# Minibinder design against a bacterial RelE/ParE family toxin

The target was a bacterial type II toxin-antitoxin system RelE/ParE family toxin.

Target sequence: MSSRYTIRLTRNADKDLTRLRNLRAQAADALLQLQENPQAGHTLVGSLSGVRSLAFALQGRAYRAAYVVLEEEQTCLLFLVGPRENFYDKAKRRYKALQRQA

Starting binder sequence: MSKEEVMELFEKFVAEVGISDGMLDPEFVKKMFIAFLLEEEGVSAEEIRSNLNEIDRLVSEFVERARRERQ

The predicted pose of the binder on its target:
Amino acid sequence: MSSRYTIRLTRNADKDLTRLRNLRAQAADALLQLQENPQAGHTLVGSLSGVRSLAFALQGRAYRAAYVVLEEEQTCLLFLVGPRENFYDKAKRRYKALQRQA
Amino acid sequence: MSKEEVMELFEKFVAEVGISDGMLDPEFVKKMFIAFLLEEEGVSAEEIRSNLNEIDRLVSEFVERARRERQ
């Protein structure tokens, strides 16, 4: 139980949560587990190597959060939150954009 | 299907379906991936049979890597 990780959202992920409206608080609760366990999400492969995907449900619907762990900053940087449908395509586009900013 | 197409579908499967750590069994993961291909992606049984070697390789590499990371 040493140190907690910070949860940081990209601008787009913050907008994703805002669009959830009344479900935002439940989504935030699911994401809080990353403070204590940044490895709770499953590692992805191939073009998304380095990304983790956290699965959760909001009122019976399947959702995913895509994030990277920045170990030196002890930070989980979330760049996508959304329903399972089309998650892969959205994650690829956003991750490519995120990598270009580096 | 090309090897690149099979690999992209496996990437999508991992991202969208996900595999819990307690179920990191190659035969289980393979069955889940094949079900994903048939039911969600509309890949024919014939195309799956023609690509079984690539599917087996992708599943094995995924399970080995995932087990190593979870120790």
């Amino acid at each position: 139980m040493s140190s907690r990780y910070t949860i940081r959202l990209t601008r787009n992920a913050d907008k994703d949560l805002t669009r959830l409206r009344n479900l935002r608080a439940q989504a935030a609760d699911a994401l809080l587990q990353l403070q204590e366990n940044p490895q709770a999400g499953h590692t992805l492969v191939g073009s998304l190597s380095g990304v983790r995907s956290l699965a959760f449900a909001l009122q019976g619907r399947a959702y995913r959060a895509a994030y990277v762990v920045l170990e030196e900053e002890q930070t989980c940087l979330l760049f996508l939150v959304g329903p399972r449908e089309n998650f892969y395509d959205k994650a690829k586009r956003r991750y490519k954009a995120l990598q270009r900013q580096a | 299907m090309s090897k690149e197409e099979v690999m992209e579908l496996f990437e999508k499967f991992v991202a969208e379906v996900g595999i819990s750590d307690g179920m990191l069994d190659p035969e289980f993961v393979k069955k889940m991936f094949i079900a994903f291909l048939l039911e969600e992606e509309g890949v024919s049984a014939e195309e799956i049979r023609s690509n079984l070697n690539e599917i087996d390789r992708l599943v094995s590499e995924f399970v080995e890597r995932a087990r190593r990371e979870r120790q």

All structures and binding changes were predicted by a model, not measured.

1. Glu16→Asp with Glu40→Lys made the starting binder far less likely to bind, by the model. Glu16, in binder helix 1, had hydrogen-bonded to the backbone of target Phe87 and Tyr88, while Glu40, in helix 2, had formed a salt bridge with target Arg84. The variant could not be placed reliably. Shorter reach at position 16 or charge reversal at 40 could have been responsible.

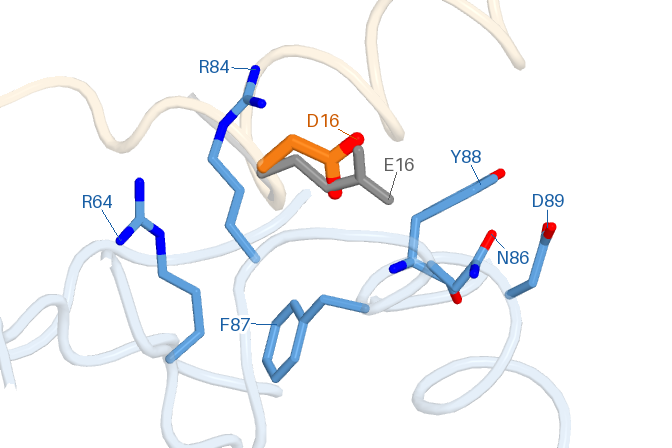
Glu16→Asp overlaid on the earlier pose, with the old side chain gray, the new one orange and target residues, including Arg84, Phe87 and Tyr88, blue. Each close-up shows one of several predicted models, with close polar atoms joined by dashes; a bond that most other predictions lack is treated as absent in the text.

2. Lys12→Asp and Phe36→Tyr gave a design predicted to bind far more weakly. Binder Lys12, in helix 1, had rested against target Tyr88, whereas Phe36, in helix 2, had only grazed target Arg84. No dependable complex emerged. Aspartate lacks lysine's long hydrocarbon stretch for covering a ring, a plausible cause that this pair did not isolate.

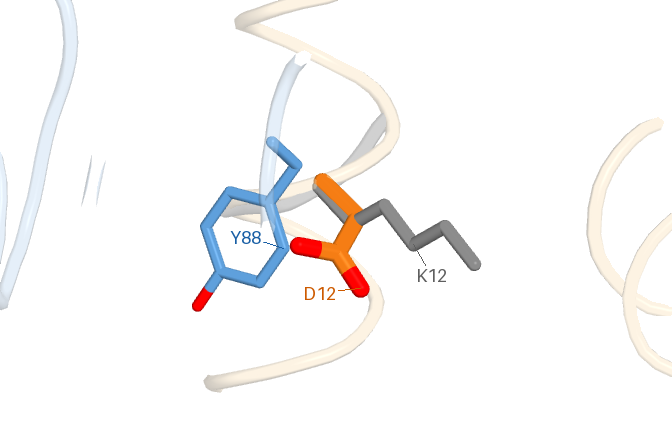
Lys12→Asp beside target Tyr88, overlaid on the earlier pose.

3. With Ala15→Met and Arg70→Leu, the design was predicted to bind more tightly and became the baseline. In binder helix 1, Ala15 had touched target Leu44 and Tyr88. Methionine reached target Leu48, Ser53, Phe87, Tyr88 and Ala91, and its backbone hydrogen bond went to Arg64 instead of Ser53. Position 70, in binder helix 3, made no lasting contact before or after. Better filling of a largely hydrophobic pocket was therefore the likelier explanation, although the mutations came together.

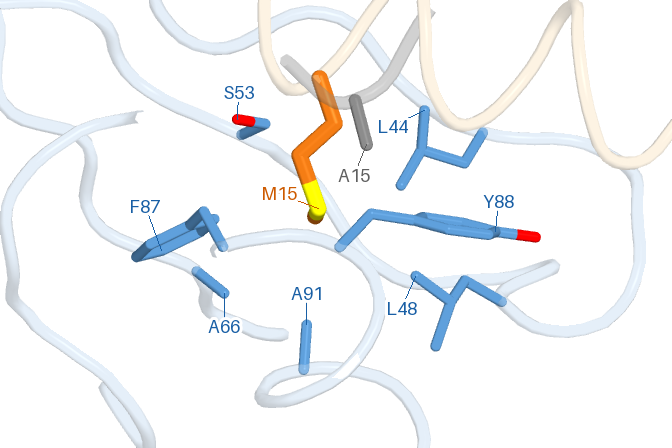
Ala15→Met among target Leu44, Leu48, Ser53, Phe87, Tyr88 and Ala91.

4. Phe62→Leu and Glu69→Arg, both in binder helix 3, weakened predicted binding sharply against the new baseline. Leucine lost the phenylalanine's contact with target His42. Arginine still touched target Gln39, but put a positive charge near target Arg52, where glutamate had made a salt bridge. Binder Arg65 also came away from target Thr43. Lost packing and charge repulsion may both have contributed.

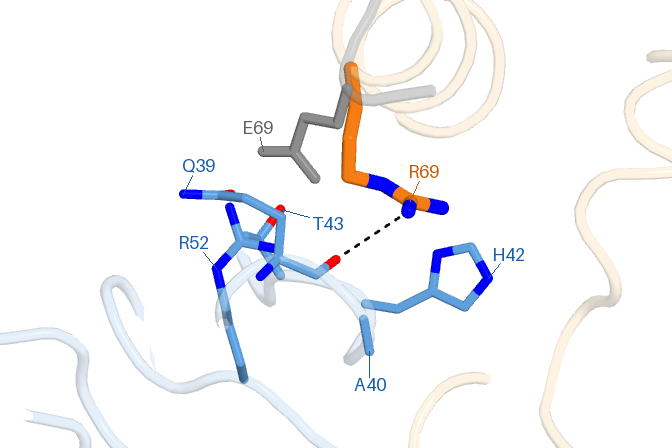
Glu69→Arg with target Gln39, His42, Thr43 and Arg52.

5. Lys12→Arg together with Leu38→Lys left the design much less likely to bind, by the model. Binder Lys12 had lain against target Tyr88, and Leu38, in binder helix 2, had made no persistent target contact. With no reliable placement for the variant, the contacts could not explain why retaining the charge at 12 and changing a residue outside the interface cost so much.

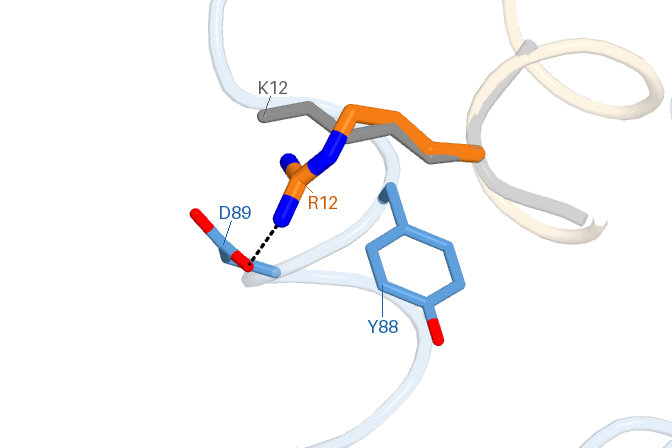
Lys12→Arg near target Tyr88 and Asp89.

6. Glu16→Tyr alone was predicted to make binding far weaker. The binder's glutamate had accepted hydrogen bonds from the backbone of target Phe87 and Tyr88, at the start of a helix, where exposed amide groups favor a negative charge. Tyrosine yielded no trustworthy complex, probably because a bulky, neutral ring could not cap that helix as a carboxylate does.

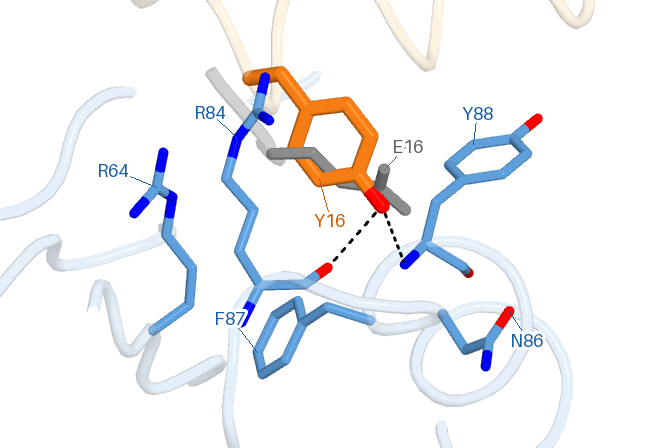
Glu16→Tyr with target Arg64, Arg84, Phe87 and Tyr88.

7. Glu27→Asn and Leu70→Arg made binding more likely, by the model, and both joined Met15 in the baseline. Position 27, in binder helix 2, had no stable target contact in either form. The restored Arg70 hydrogen-bonded to target His42 and the backbone of Gln39 and Ala40, where leucine had contributed no regular contact. These bonds plausibly explained the gain, although arginine had not made them in the starting design and Asn27 was never tested separately.

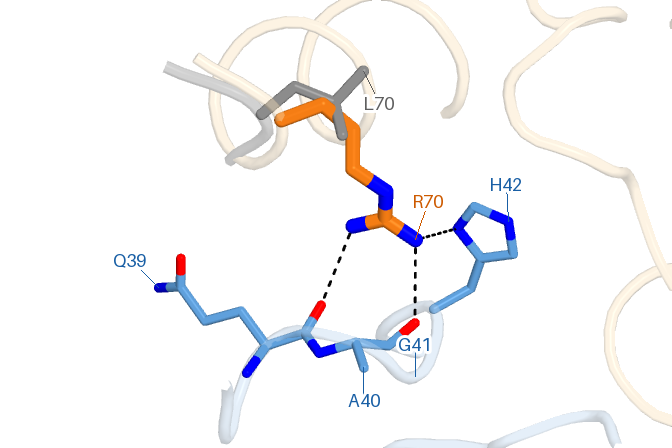
Leu70→Arg beside target Gln39, Ala40, Gly41 and His42.

8. After Arg70→Tyr, the design was expected to bind much more weakly. Tyrosine kept none of arginine's hydrogen bonds to the target loop, and neighboring binder Glu69 lost its packing against target Gln39. This single mutation supported the idea that the loop's backbone carbonyls suited a long, positively charged hydrogen-bond donor.

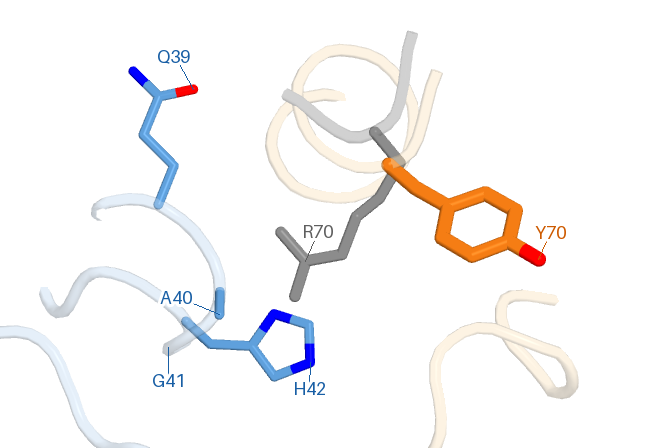
Arg70→Tyr with target Gln39, Ala40 and His42.

9. Combining Glu8→Gln with Phe62→Arg greatly reduced the modelled likelihood of binding. In this baseline, Glu8 of binder helix 1 had formed a salt bridge with target Lys92, and binder Phe62 had leaned on target His42. The variant found no convincing position. Neutralizing the acid or replacing the aromatic ring with a charge could each have hurt.

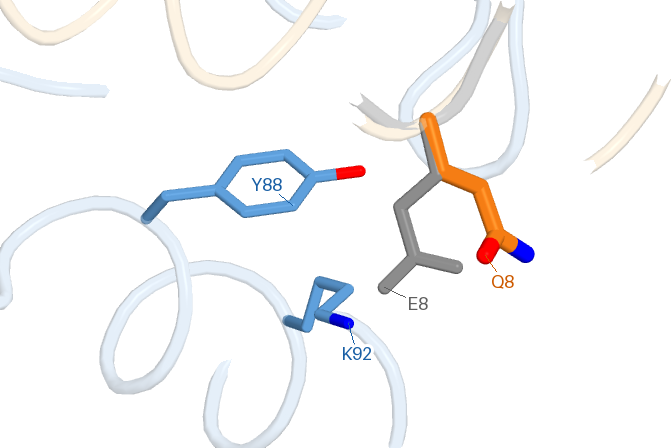
Glu8→Gln near target Tyr88 and Lys92, overlaid on the earlier pose.

10. Glu11→Asp, in binder helix 1, was predicted to give far tighter binding and was carried into the baseline. Glutamate had hydrogen-bonded to the target backbone at Gly46, Ser47 and Leu48, and to the Ser47 and Tyr88 side chains. Aspartate bonded instead to the backbone of target Val45 and Gly46, while touching Leu44, Val45 and Tyr88. Binder Met7 gained packing against target Val45, as did binder Glu8 against target Gly46 and Ser47. The shorter acid seemed to let the helix settle closer to this loop.

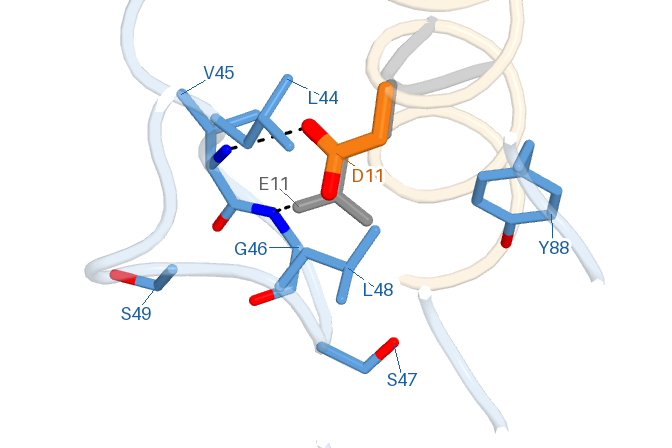
Glu11→Asp with target Leu44 through Ser49 and Tyr88.

11. Glu8→Tyr plus Glu16→Asp was far less likely to bind than the updated baseline, by the model. Binder Glu8 had touched target Gly46 and hydrogen-bonded to Ser47 and Tyr88, whereas tyrosine merely lay against Tyr88. Binder Asp16 still capped the target helix, but lost packing against Asn86 and Tyr88 and the backbone bond to target Arg64. Extra loop contacts from binder Asp11 evidently did not compensate.

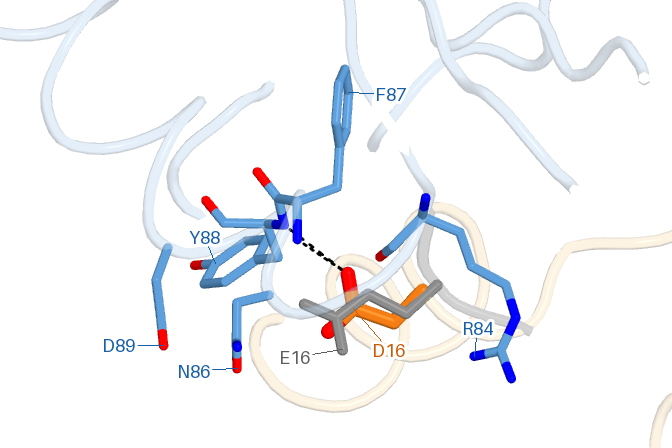
Glu16→Asp with target Arg84, Asn86, Phe87 and Tyr88.

12. Pairing Glu8→Tyr with Glu16→Trp produced a large drop in predicted binding strength. Binder Tyr8 again touched only target Tyr88. Tryptophan rested against target Arg84 and kept the backbone bond to Arg64, but gave up the hydrogen bonds to Phe87 and Tyr88. Aromatic bulk appeared a poor substitute for the acids' polar contacts, though the two effects could not be separated.

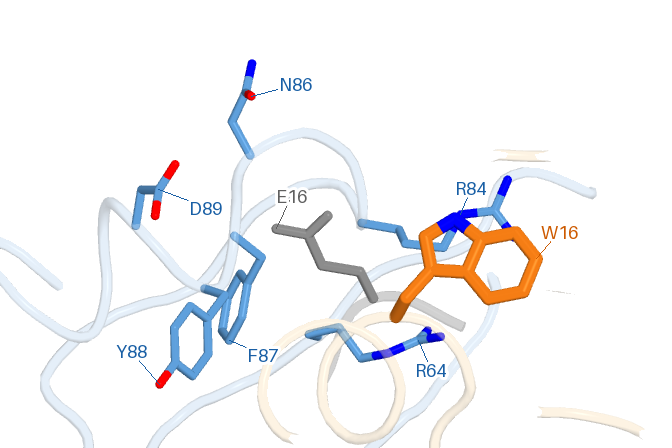
Glu16→Trp among target Arg64, Arg84, Phe87 and Tyr88.

13. With Met15→Arg, the model judged binding far less likely. The binder's methionine had nestled among target Leu44, Leu48, Ser53, Phe87, Tyr88 and Ala91, and no reliable complex was found with arginine. Both side chains are long and flexible, so the probable penalty came from burying a charge in a mostly nonpolar pocket.

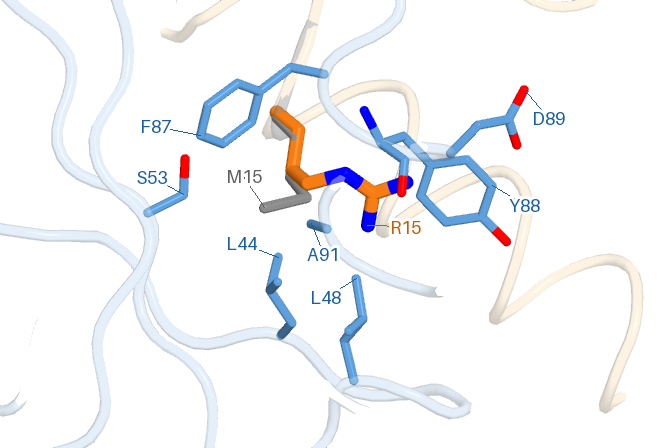
Met15→Arg overlaid on the earlier pose among target Leu44, Leu48, Phe87 and Tyr88.

14. Arg70→Glu gave a design predicted to bind more weakly. The hydrogen bonds to the backbone of target Gln39 and Ala40 disappeared, as did binder Glu16's backbone bond to target Arg64. Glutamate cannot donate hydrogen bonds to carbonyls, which may be why it failed to engage the loop, as leucine and tyrosine had also failed to do.

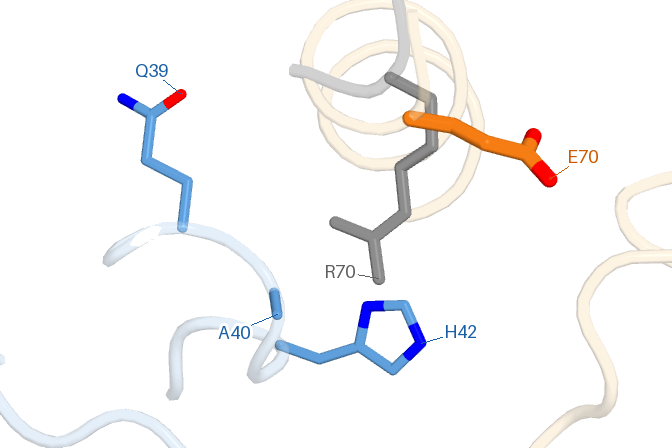
Arg70→Glu near target Gln39, Ala40 and His42.

15. Glu8→Arg with Glu16→Asp lowered the likelihood of binding, by the model. Binder Arg8 touched target Tyr88 but abandoned Gly46 and Ser47, while binder Asp16 again kept the helix cap without glutamate's packing. The decline was smaller than in design 11, which differed only in having tyrosine at position 8. Their matching contact changes did not explain that gap.

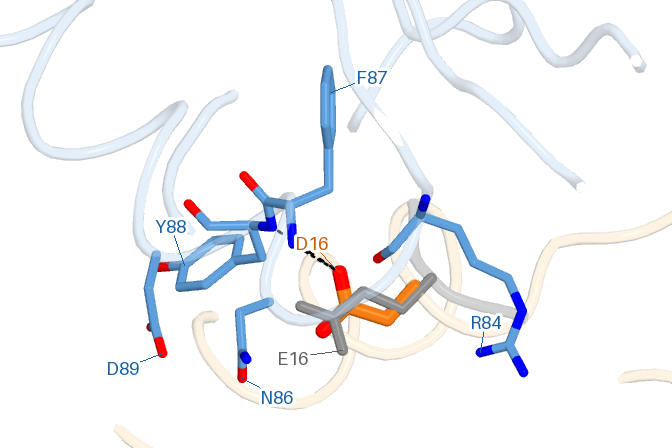
Glu16→Asp beside target Asn86, Phe87, Tyr88 and Asp89.

16. Glu69→Leu led to weaker predicted binding. Leucine preserved the packing against target Gln39 but lost the salt bridge to Arg52. Backbone bonds from binder Glu16 to target Arg64 and from binder Ile19 to target His42 also went, although binder Arg65 gained a hydrogen bond to target Thr43. Together with design 4, this suggested that the negative charge at position 69 mattered beyond packing alone.

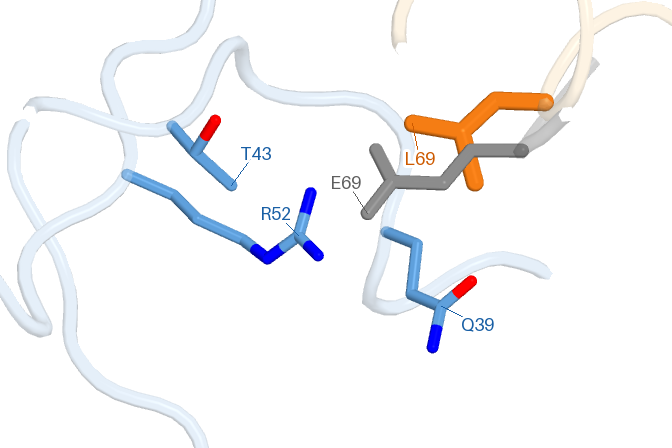
Glu69→Leu with target Gln39, Thr43 and Arg52.

Design 10 was the best overall and was predicted to bind far more tightly than the start. It carried Glu11→Asp, Ala15→Met and Glu27→Asn, with position 70 returned to its original arginine.

Final binder sequence: MSKEEVMELFDKFVMEVGISDGMLDPNFVKKMFIAFLLEEEGVSAEEIRSNLNEIDRLVSEFVERARRERQ

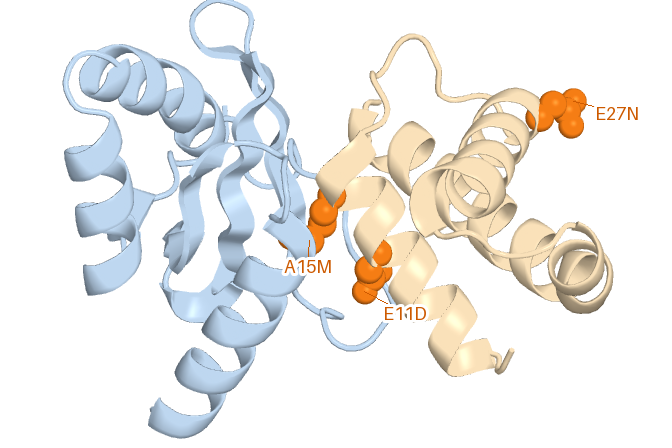
The final complex, with the target pale blue, the binder pale orange and side chains that differ from the start as orange spheres.

The predictions favored an interface centered on binder helix 1: a short acid, Asp11, against the target's Val45–Gly46 backbone; a flexible hydrophobic residue, Met15, in the pocket lined by target Leu44, Leu48, Phe87 and Tyr88; and a longer acid, Glu16, capping the target helix at Phe87. In binder helix 3, they favored acidic Glu69 opposite target Arg52, and Arg70 donating hydrogen bonds to the target's Gln39–Ala40 backbone. Binder Glu8, Lys12 and Phe62, against target Ser47, Tyr88 and His42 respectively, also appeared worth keeping, though they were changed only in paired mutations. The model disfavored a positive charge at binder position 15, an aromatic ring at 16, loss of the acid at 69 and replacement of Arg70 once it engaged the loop. Shortening an acid was no general recipe, since it helped at position 11 while every pair containing Asp16 was predicted to bind more weakly.